A loop glutamate stood out at this site on the DUF2969 domain-containing protein from Carnobacterium: the starting antibody Fv met it with hydrogen bonds, a salt bridge and close packing at once. All structures and effects on binding described here were estimated by modeling, and none has been tested experimentally.

Target sequence: MSKGNKKIQVEVKETPNNREGFVELELYVNDEKIGQLQQEEGQTVTVKTNSGTESKVRTVDEGINKLIMDYNLYQM

Starting Fv: VH: QVQLVQSGAEVKKPGASVKVSCKAFGYNLTSSYIHWVRQAPGQGLEWVGWITLGRGKTNYAQKFQGRVTMTRDTSISTAYMELSRLRSDDTAVYYCARSLWPVFWLHIWGQGTMVTVSS VL: DIQMTQSPSSVSASVGDRVTIACRASESIEESLNWYQQRPGKAPQLLIYAASILQSGVPSRFSGSGSGTDFTLTINSLQPEDFATYYCQQYYSDPWTFGGGTKLEIK

Folding the sequences together gives this model.
């Protein structure tokens, strides 16, 4: 069962730790950090949620979607 | 935030070369991939390749292999694209655009550089 | 190379209309699809990334959907500033490829 698309605009911010071969991004909704993700070149993506859960996904795009989904469930 | 400023328009004859510059301003510049995308008059967008400002790694679309050379100067945060053996069908606006590896969202674009190749 | 096919190539519409633009990939690109808007004489601007995520500052009347090979861009309640050319672009694999564009014109 789908809840339909929520019209949430998230902001993806680069951190100062970004360098060639390593990315770190933070996700915000209404100026509130909702989670972050990191990836080393050649490795999977590590996702950290507001609940403190760490998980691995294949891509940054999957990580962003996971953080958005976790945020939506947290608000329910 | 990050801005990209390109060199001015160029008019060249067939067989010549052109070198277009793209200067980056802002933070996290060594994490930047600078992509080159061209657009012939009245046509769509075509990816040429990218260079990393940090390590200077390059990746060229096969169509341009052997004619394009991308370089950068880290001291002035500038990427360059040189296209040689120009033909009339190389006439296009050449854009640079920035992404952060490993995501390829081109949300920051230069203003474009018109390159006209005419006899 | 992954070919990106946009349809229609042009569309005429009025302010207030809903418009849908299609983009099809020649093989699965999962969600690795961007949408760009290009106004005449300007550089392209990113609207949507990862098939459905709006770039910061993009009005909520824009939306994207799809996965795999079939994607859509929808504009609800067209505004005068929305008359432009729209491009999809895959970033799933090299070389990156763009759709042929869809020109949105005022009726």

Numbering runs sequentially along each chain. Antibody residues are marked heavy-chain or light-chain, and all others, including that glutamate, Glu20, belong to the target. Each candidate was compared with the baseline, the best design up to that point.

## Candidate 1: heavy-chain 57

Heavy-chain Lys57 to Arg, in CDR-H2, left predicted binding essentially unchanged and was not kept. Lysine had only grazed Glu20 and Glu41, whereas arginine formed salt bridges with both. The cost of stripping water from the charges may have offset the gain.

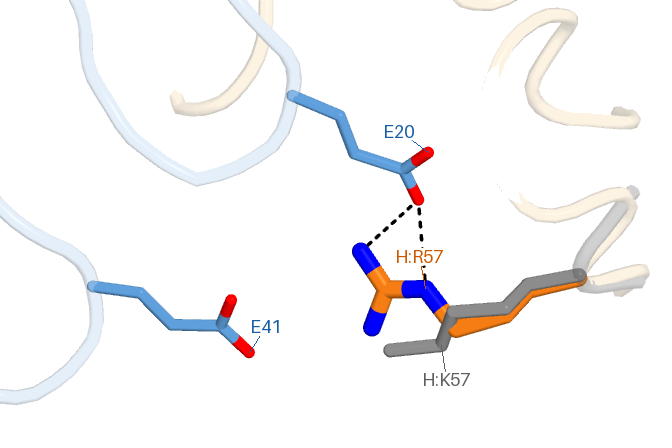
Heavy-chain Lys57 to Arg beside Glu20 and Glu41, with the old side chain gray, the new one orange and target residues blue. Dashes in these pictures mark polar contacts in a single prediction; the text counts only contacts that most of the models share.

## Candidate 2: heavy-chain 102

With heavy-chain Pro102 to Thr, in CDR-H3, predicted binding was much stronger, and this became the baseline. Proline had rested against Val23 and Val60; threonine instead hydrogen-bonded to Gln39. Although neighboring residues lost packing against Val23 and Val12, a polar group apparently suited this spot, and removing the proline ring may also have relaxed the loop.

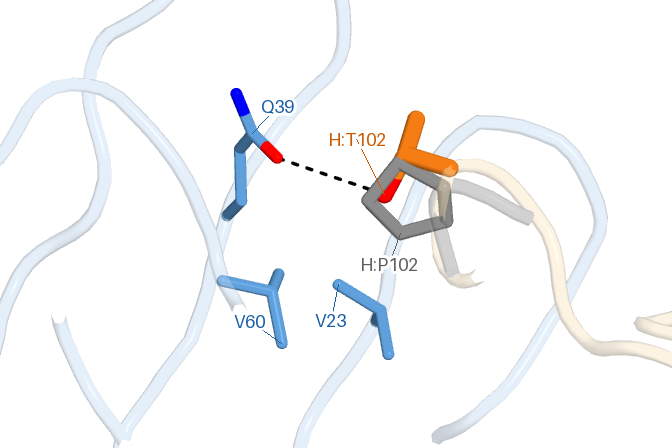
Heavy-chain Pro102 to Thr, with Val23, Gln39 and Val60.

## Candidate 3: light-chain 53

Light-chain Ile53 to Gln, in CDR-L2, was expected to reduce affinity and was set aside. Isoleucine had packed against Ile64 and Asn65 on the target helix. Glutamine offered a hydrogen bond to Asn65, probably too little to repay the lost nonpolar contact.

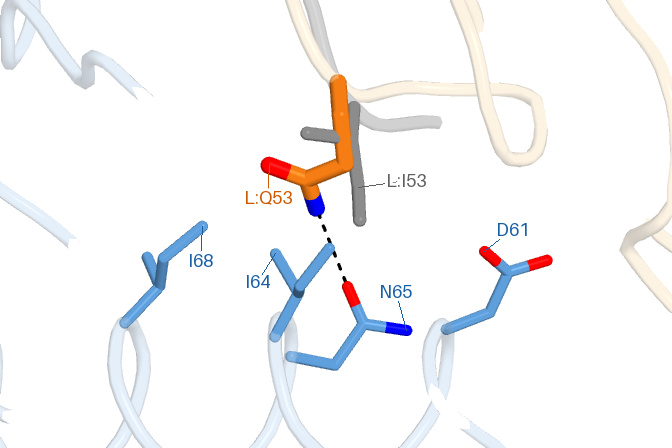
Light-chain Ile53 to Gln, with Ile64, Asn65 and Ile68.

## Candidate 4: three CDRs

Heavy-chain Ser31 to Thr, heavy-chain Thr52 to Tyr and light-chain Ile53 to Met together had a strongly negative predicted effect and were dropped. In the baseline, serine lay against Asn18 and Arg19, threonine hydrogen-bonded to Glu20, and isoleucine touched the helix. The candidate could not be placed reliably, so crowding of Glu20 by tyrosine was only one possible cause.

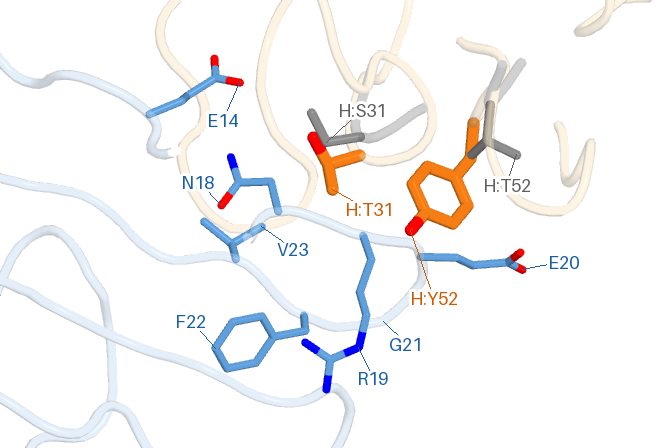
Heavy-chain Ser31 to Thr and Thr52 to Tyr, with Asn18, Arg19 and Glu20.

## Candidate 5: heavy-chain 31

Predicted binding improved with heavy-chain Ser31 to Ala, in CDR-H1, which was carried forward. Alanine preserved the packing against Asn18 and Arg19, while heavy-chain Asn28 gained a hydrogen bond to Glu14. The serine hydroxyl seemed dispensable, and its removal may have let the loop settle more favorably.

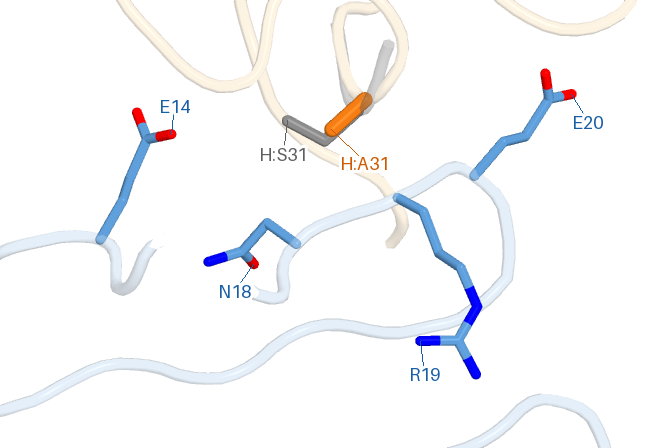
Heavy-chain Ser31 to Ala, with Glu14, Asn18 and Arg19.

## Candidate 6: heavy-chain 102

Heavy-chain Thr102 to Leu weakened predicted binding, so threonine stayed. Leucine touched Gln39 but could not hydrogen-bond to it, and heavy-chain Trp101 lost contact with Gln39 and Glu40. New CDR-H3 packing against Glu20 and Leu25 apparently did not compensate, consistent with a preference for polarity here.

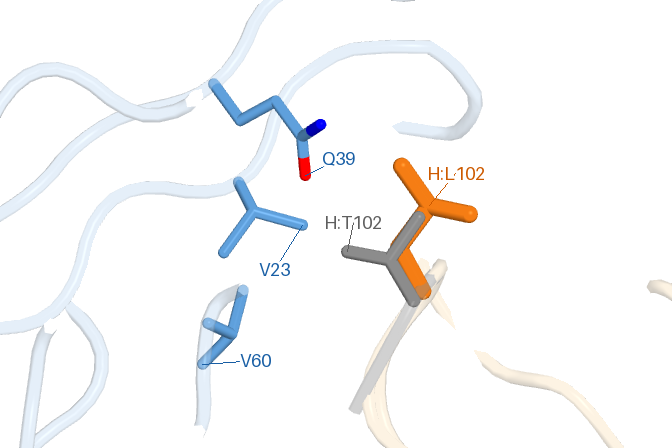
Heavy-chain Thr102 to Leu, with Val23, Gln39 and Val60.

## Candidate 7: CDR-H1 and CDR-L2

Combining heavy-chain Asn28 to Asp with light-chain Ser52 to Tyr and Ile53 to Thr greatly reduced predicted binding, and the baseline stood. Asparagine had hydrogen-bonded to Glu14 and the Thr15 backbone; aspartate, negatively charged and lacking a side-chain donor, merely brushed Arg19. Tyrosine added a hydrogen bond to Asn65, while threonine touched Val10 in place of Ile64 and Ile68. Either loss could have contributed.

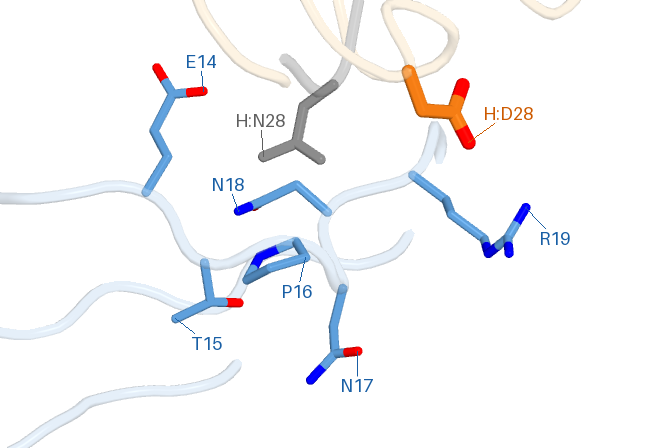
Heavy-chain Asn28 to Asp, with Glu14, Thr15 and Arg19.

## Candidate 8: three tyrosines

Predicted binding was far weaker with heavy-chain Asn28 to Tyr, Arg55 to Tyr and Arg98 to Tyr, and none was retained. The replacements removed an amide bonded to Glu14 and Thr15, along with salt bridges to Glu14, Glu20 and Glu41. Lost charge complementarity was a plausible cause, but no dependable model of the complex emerged.

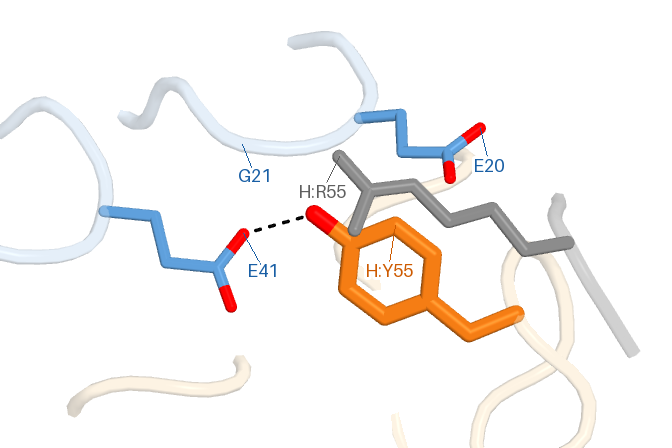
Heavy-chain Arg55 to Tyr, with Glu20, Gly21 and Glu41.

## Candidate 9: CDR-H2 and CDR-H3

Heavy-chain Thr52 to Tyr, Trp101 to Ser and Trp105 to Leu were expected to reduce affinity sharply and were discarded. The first tryptophan had spanned Gly21 through Val23 and Gln39 through Glu41, the second had covered Ile64, and threonine had held Glu20. Smaller side chains presumably sacrificed much of the aromatic packing, though the new arrangement was too uncertain to apportion blame.

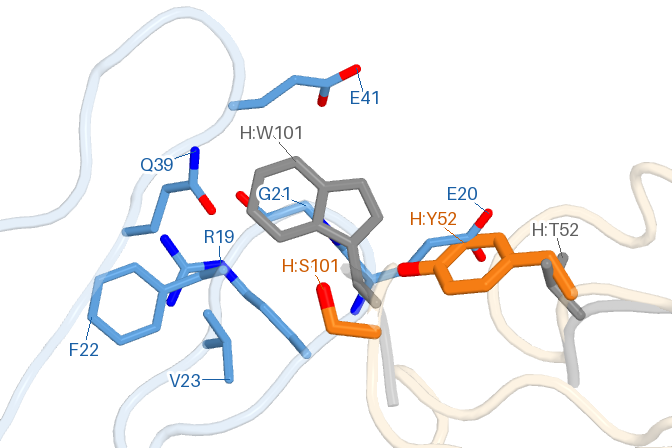
Heavy-chain Trp101 to Ser and Thr52 to Tyr, laid onto the baseline pose near Glu20, Val23 and Gln39.

## Candidate 10: the heavy-chain loops

The predicted effect of heavy-chain Tyr27 to Leu, Lys57 to Arg and His107 to Lys was positive, and all three entered the baseline. Leucine gave up a faint contact with Glu14, arginine formed a salt bridge with Glu20, and the new lysine just reached Val12. Added positive charge may have suited this acidic surface, but no single replacement could be credited, and the arginine alone had earlier been neutral.

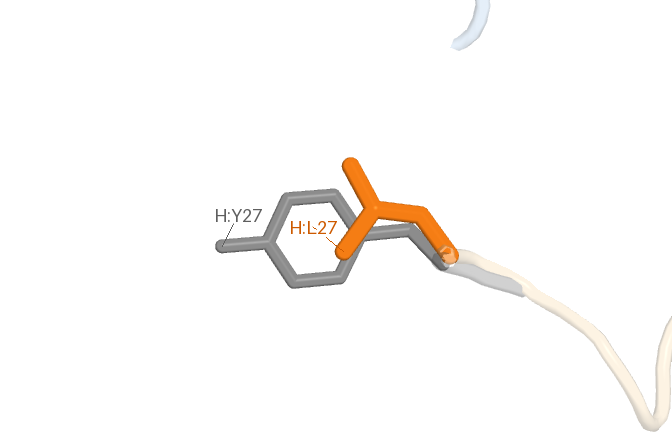
Heavy-chain Tyr27 to Leu, with no target residue near enough to show.

## Candidate 11: light-chain 49

Light-chain Tyr49 to Leu, in the framework, reduced predicted binding and was not adopted. Tyrosine had skimmed Val12 and Ile64, whereas leucine made no consistent contact. Light-chain Ile53 gained packing against Val10, but heavy-chain Asn28 lost its bond to Glu14, suggesting that the ring helped orient the wider interface.

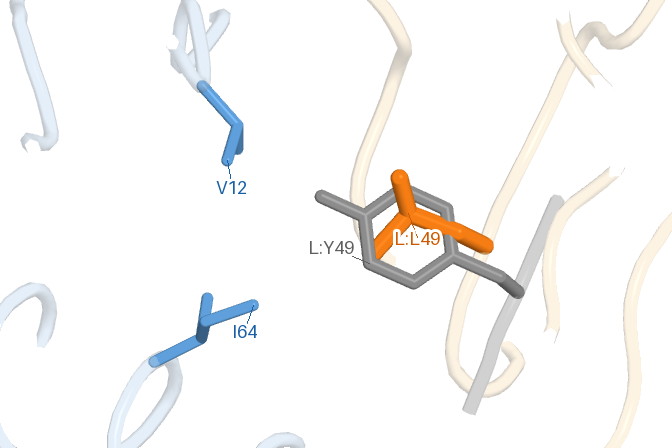
Light-chain Tyr49 to Leu, with Val12 and Ile64.

## Candidate 12: CDR-H1 and CDR-H3

Heavy-chain Asn28 to Leu, Trp101 to Leu and Val103 to Tyr made predicted binding much weaker, leaving the baseline in place. The set removed a hydrogen-bonding amide, shrank the broadest packing residue and added bulk where valine had met Val60. Without a trustworthy binding geometry, these effects could not be separated.

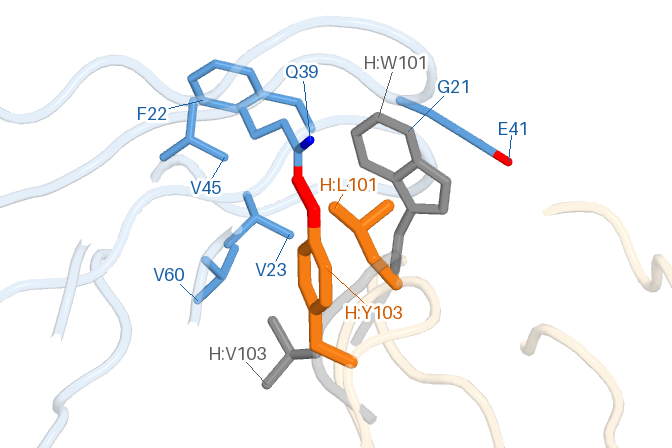
Heavy-chain Trp101 to Leu and Val103 to Tyr, with Val23, Gln39 and Val60.

## Candidate 13: heavy-chain 55

Predicted binding was about the same after heavy-chain Arg55 to Ser, so arginine remained. Serine lost the salt bridge to Glu41 but kept the hydrogen bond from its own backbone to Glu20 and added one from its hydroxyl. Holding Glu20 seemed to matter more here than carrying a charge.

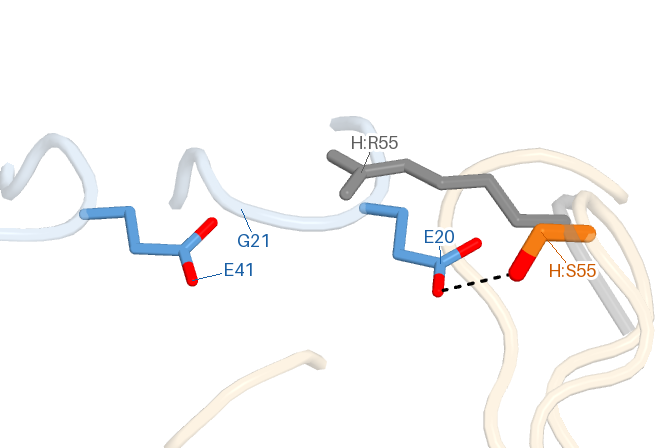
Heavy-chain Arg55 to Ser, with Glu20, Gly21 and Glu41.

## Candidate 14: light-chain 91

Light-chain Tyr91 to Phe, in CDR-L3, had a negative predicted effect and was rejected. Tyrosine had both hydrogen-bonded to Asp61 and packed against it. Phenylalanine did neither, and light-chain Ile53 lost contact with Ile68, so the hydroxyl probably helped secure the light chain against the helix.

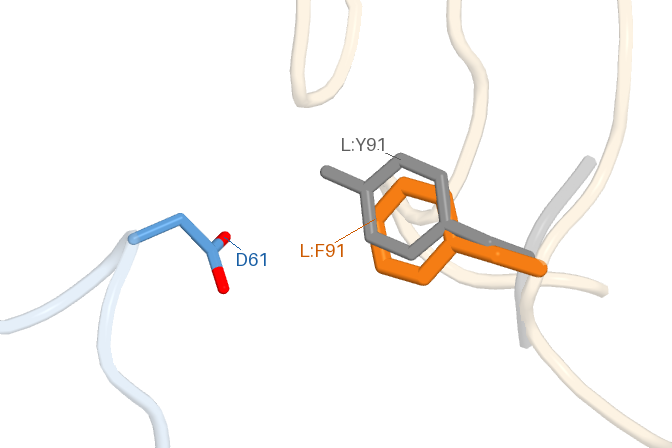
Light-chain Tyr91 to Phe, with Asp61.

## Candidate 15: heavy-chain 102

Heavy-chain Thr102 to Gln was expected to enhance affinity and joined the baseline. The hydrogen bond to Gln39 gave way to glancing contacts with Val23, Gln39 and Val60. Heavy-chain Trp101 gained packing against Glu20, and light-chain Ser60 against Lys7, while the Glu41 salt bridge and some CDR-H1 packing disappeared. A polar residue was again favored, but the contacts did not explain glutamine's advantage.

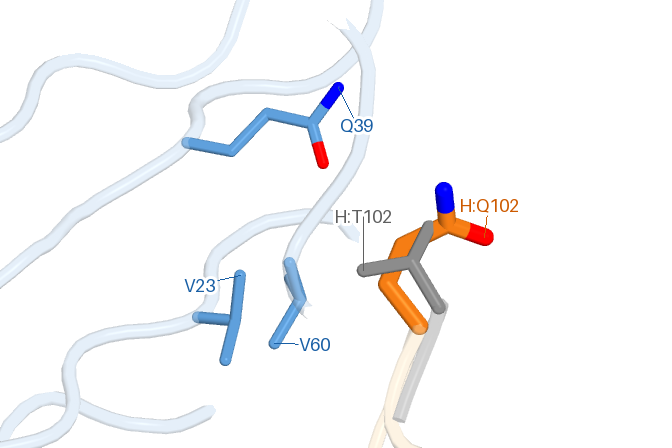
Heavy-chain Thr102 to Gln, with Val23, Gln39 and Val60.

## Candidate 16: light-chain 31

Light-chain Glu31 to Ile, in CDR-L1, made no appreciable difference to predicted binding and was left out. Glutamate had lacked a stable partner, and isoleucine scarcely reached Asp61 and Asn65. Elsewhere, CDR-H1 exchanged hydrogen bonds to Glu14 and Thr15 for bonds to the Asn18 and Glu20 backbone, perhaps an even trade.

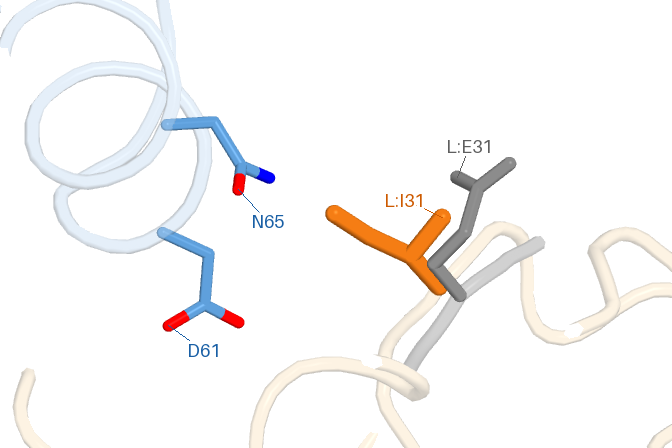
Light-chain Glu31 to Ile, with Asp61 and Asn65.

## Candidate 17: heavy-chain 27

With heavy-chain Leu27 to Tyr, predicted binding was effectively unchanged, and leucine stayed. The restored ring lay against Glu14, where leucine had made no lasting contact. This suggested that the position had contributed little to candidate 10.

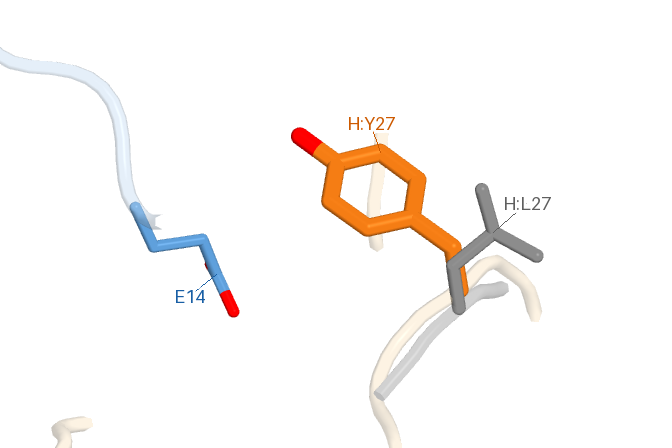
Heavy-chain Leu27 to Tyr, with Glu14.

## The resulting design

Candidate 15 was the best overall, with a confidently modeled interface and far stronger predicted binding than the start. It carried heavy-chain Tyr27 to Leu, Ser31 to Ala, Lys57 to Arg, Pro102 to Gln and His107 to Lys.

Final Fv: VH: QVQLVQSGAEVKKPGASVKVSCKAFGLNLTASYIHWVRQAPGQGLEWVGWITLGRGRTNYAQKFQGRVTMTRDTSISTAYMELSRLRSDDTAVYYCARSLWQVFWLKIWGQGTMVTVSS VL: DIQMTQSPSSVSASVGDRVTIACRASESIEESLNWYQQRPGKAPQLLIYAASILQSGVPSRFSGSGSGTDFTLTINSLQPEDFATYYCQQYYSDPWTFGGGTKLEIK

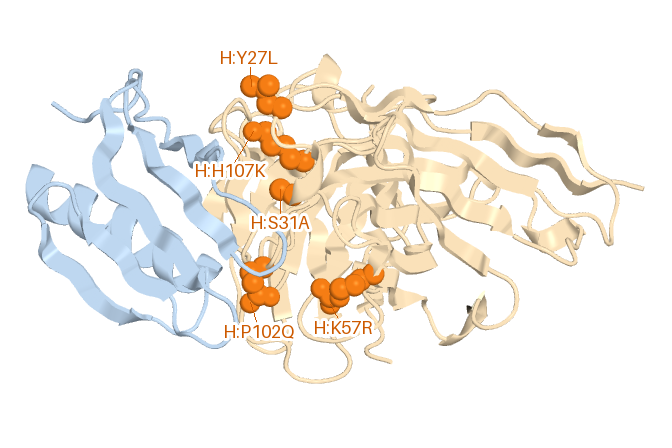
The final complex, with the target pale blue, the antibody pale orange and side chains that differ from the start as orange spheres.

The predictions favored hydrogen-bond donors and positive charges facing the target's acids: heavy-chain Asn28 and Arg98 at Glu14, heavy-chain Thr52, Arg57 and the backbone of position 55 at Glu20, and the light-chain Tyr91 hydroxyl at Asp61. Packing came from heavy-chain Trp101 across two target segments, and from heavy-chain Trp105 and light-chain Ile53 against Ile64. Heavy-chain positions 28, 52, 98, 101 and 105 were changed only in groups, so their individual importance remained an inference.

Single replacements favored a small nonpolar alanine at heavy-chain 31 and a neutral polar residue, preferably glutamine, at heavy-chain 102. The predictions argued against proline or leucine at the latter position, glutamine at light-chain 53, leucine at light-chain 49 and phenylalanine at light-chain 91, and against removing several polar or aromatic contacts together. Extra salt bridges alone brought no clear predicted gain.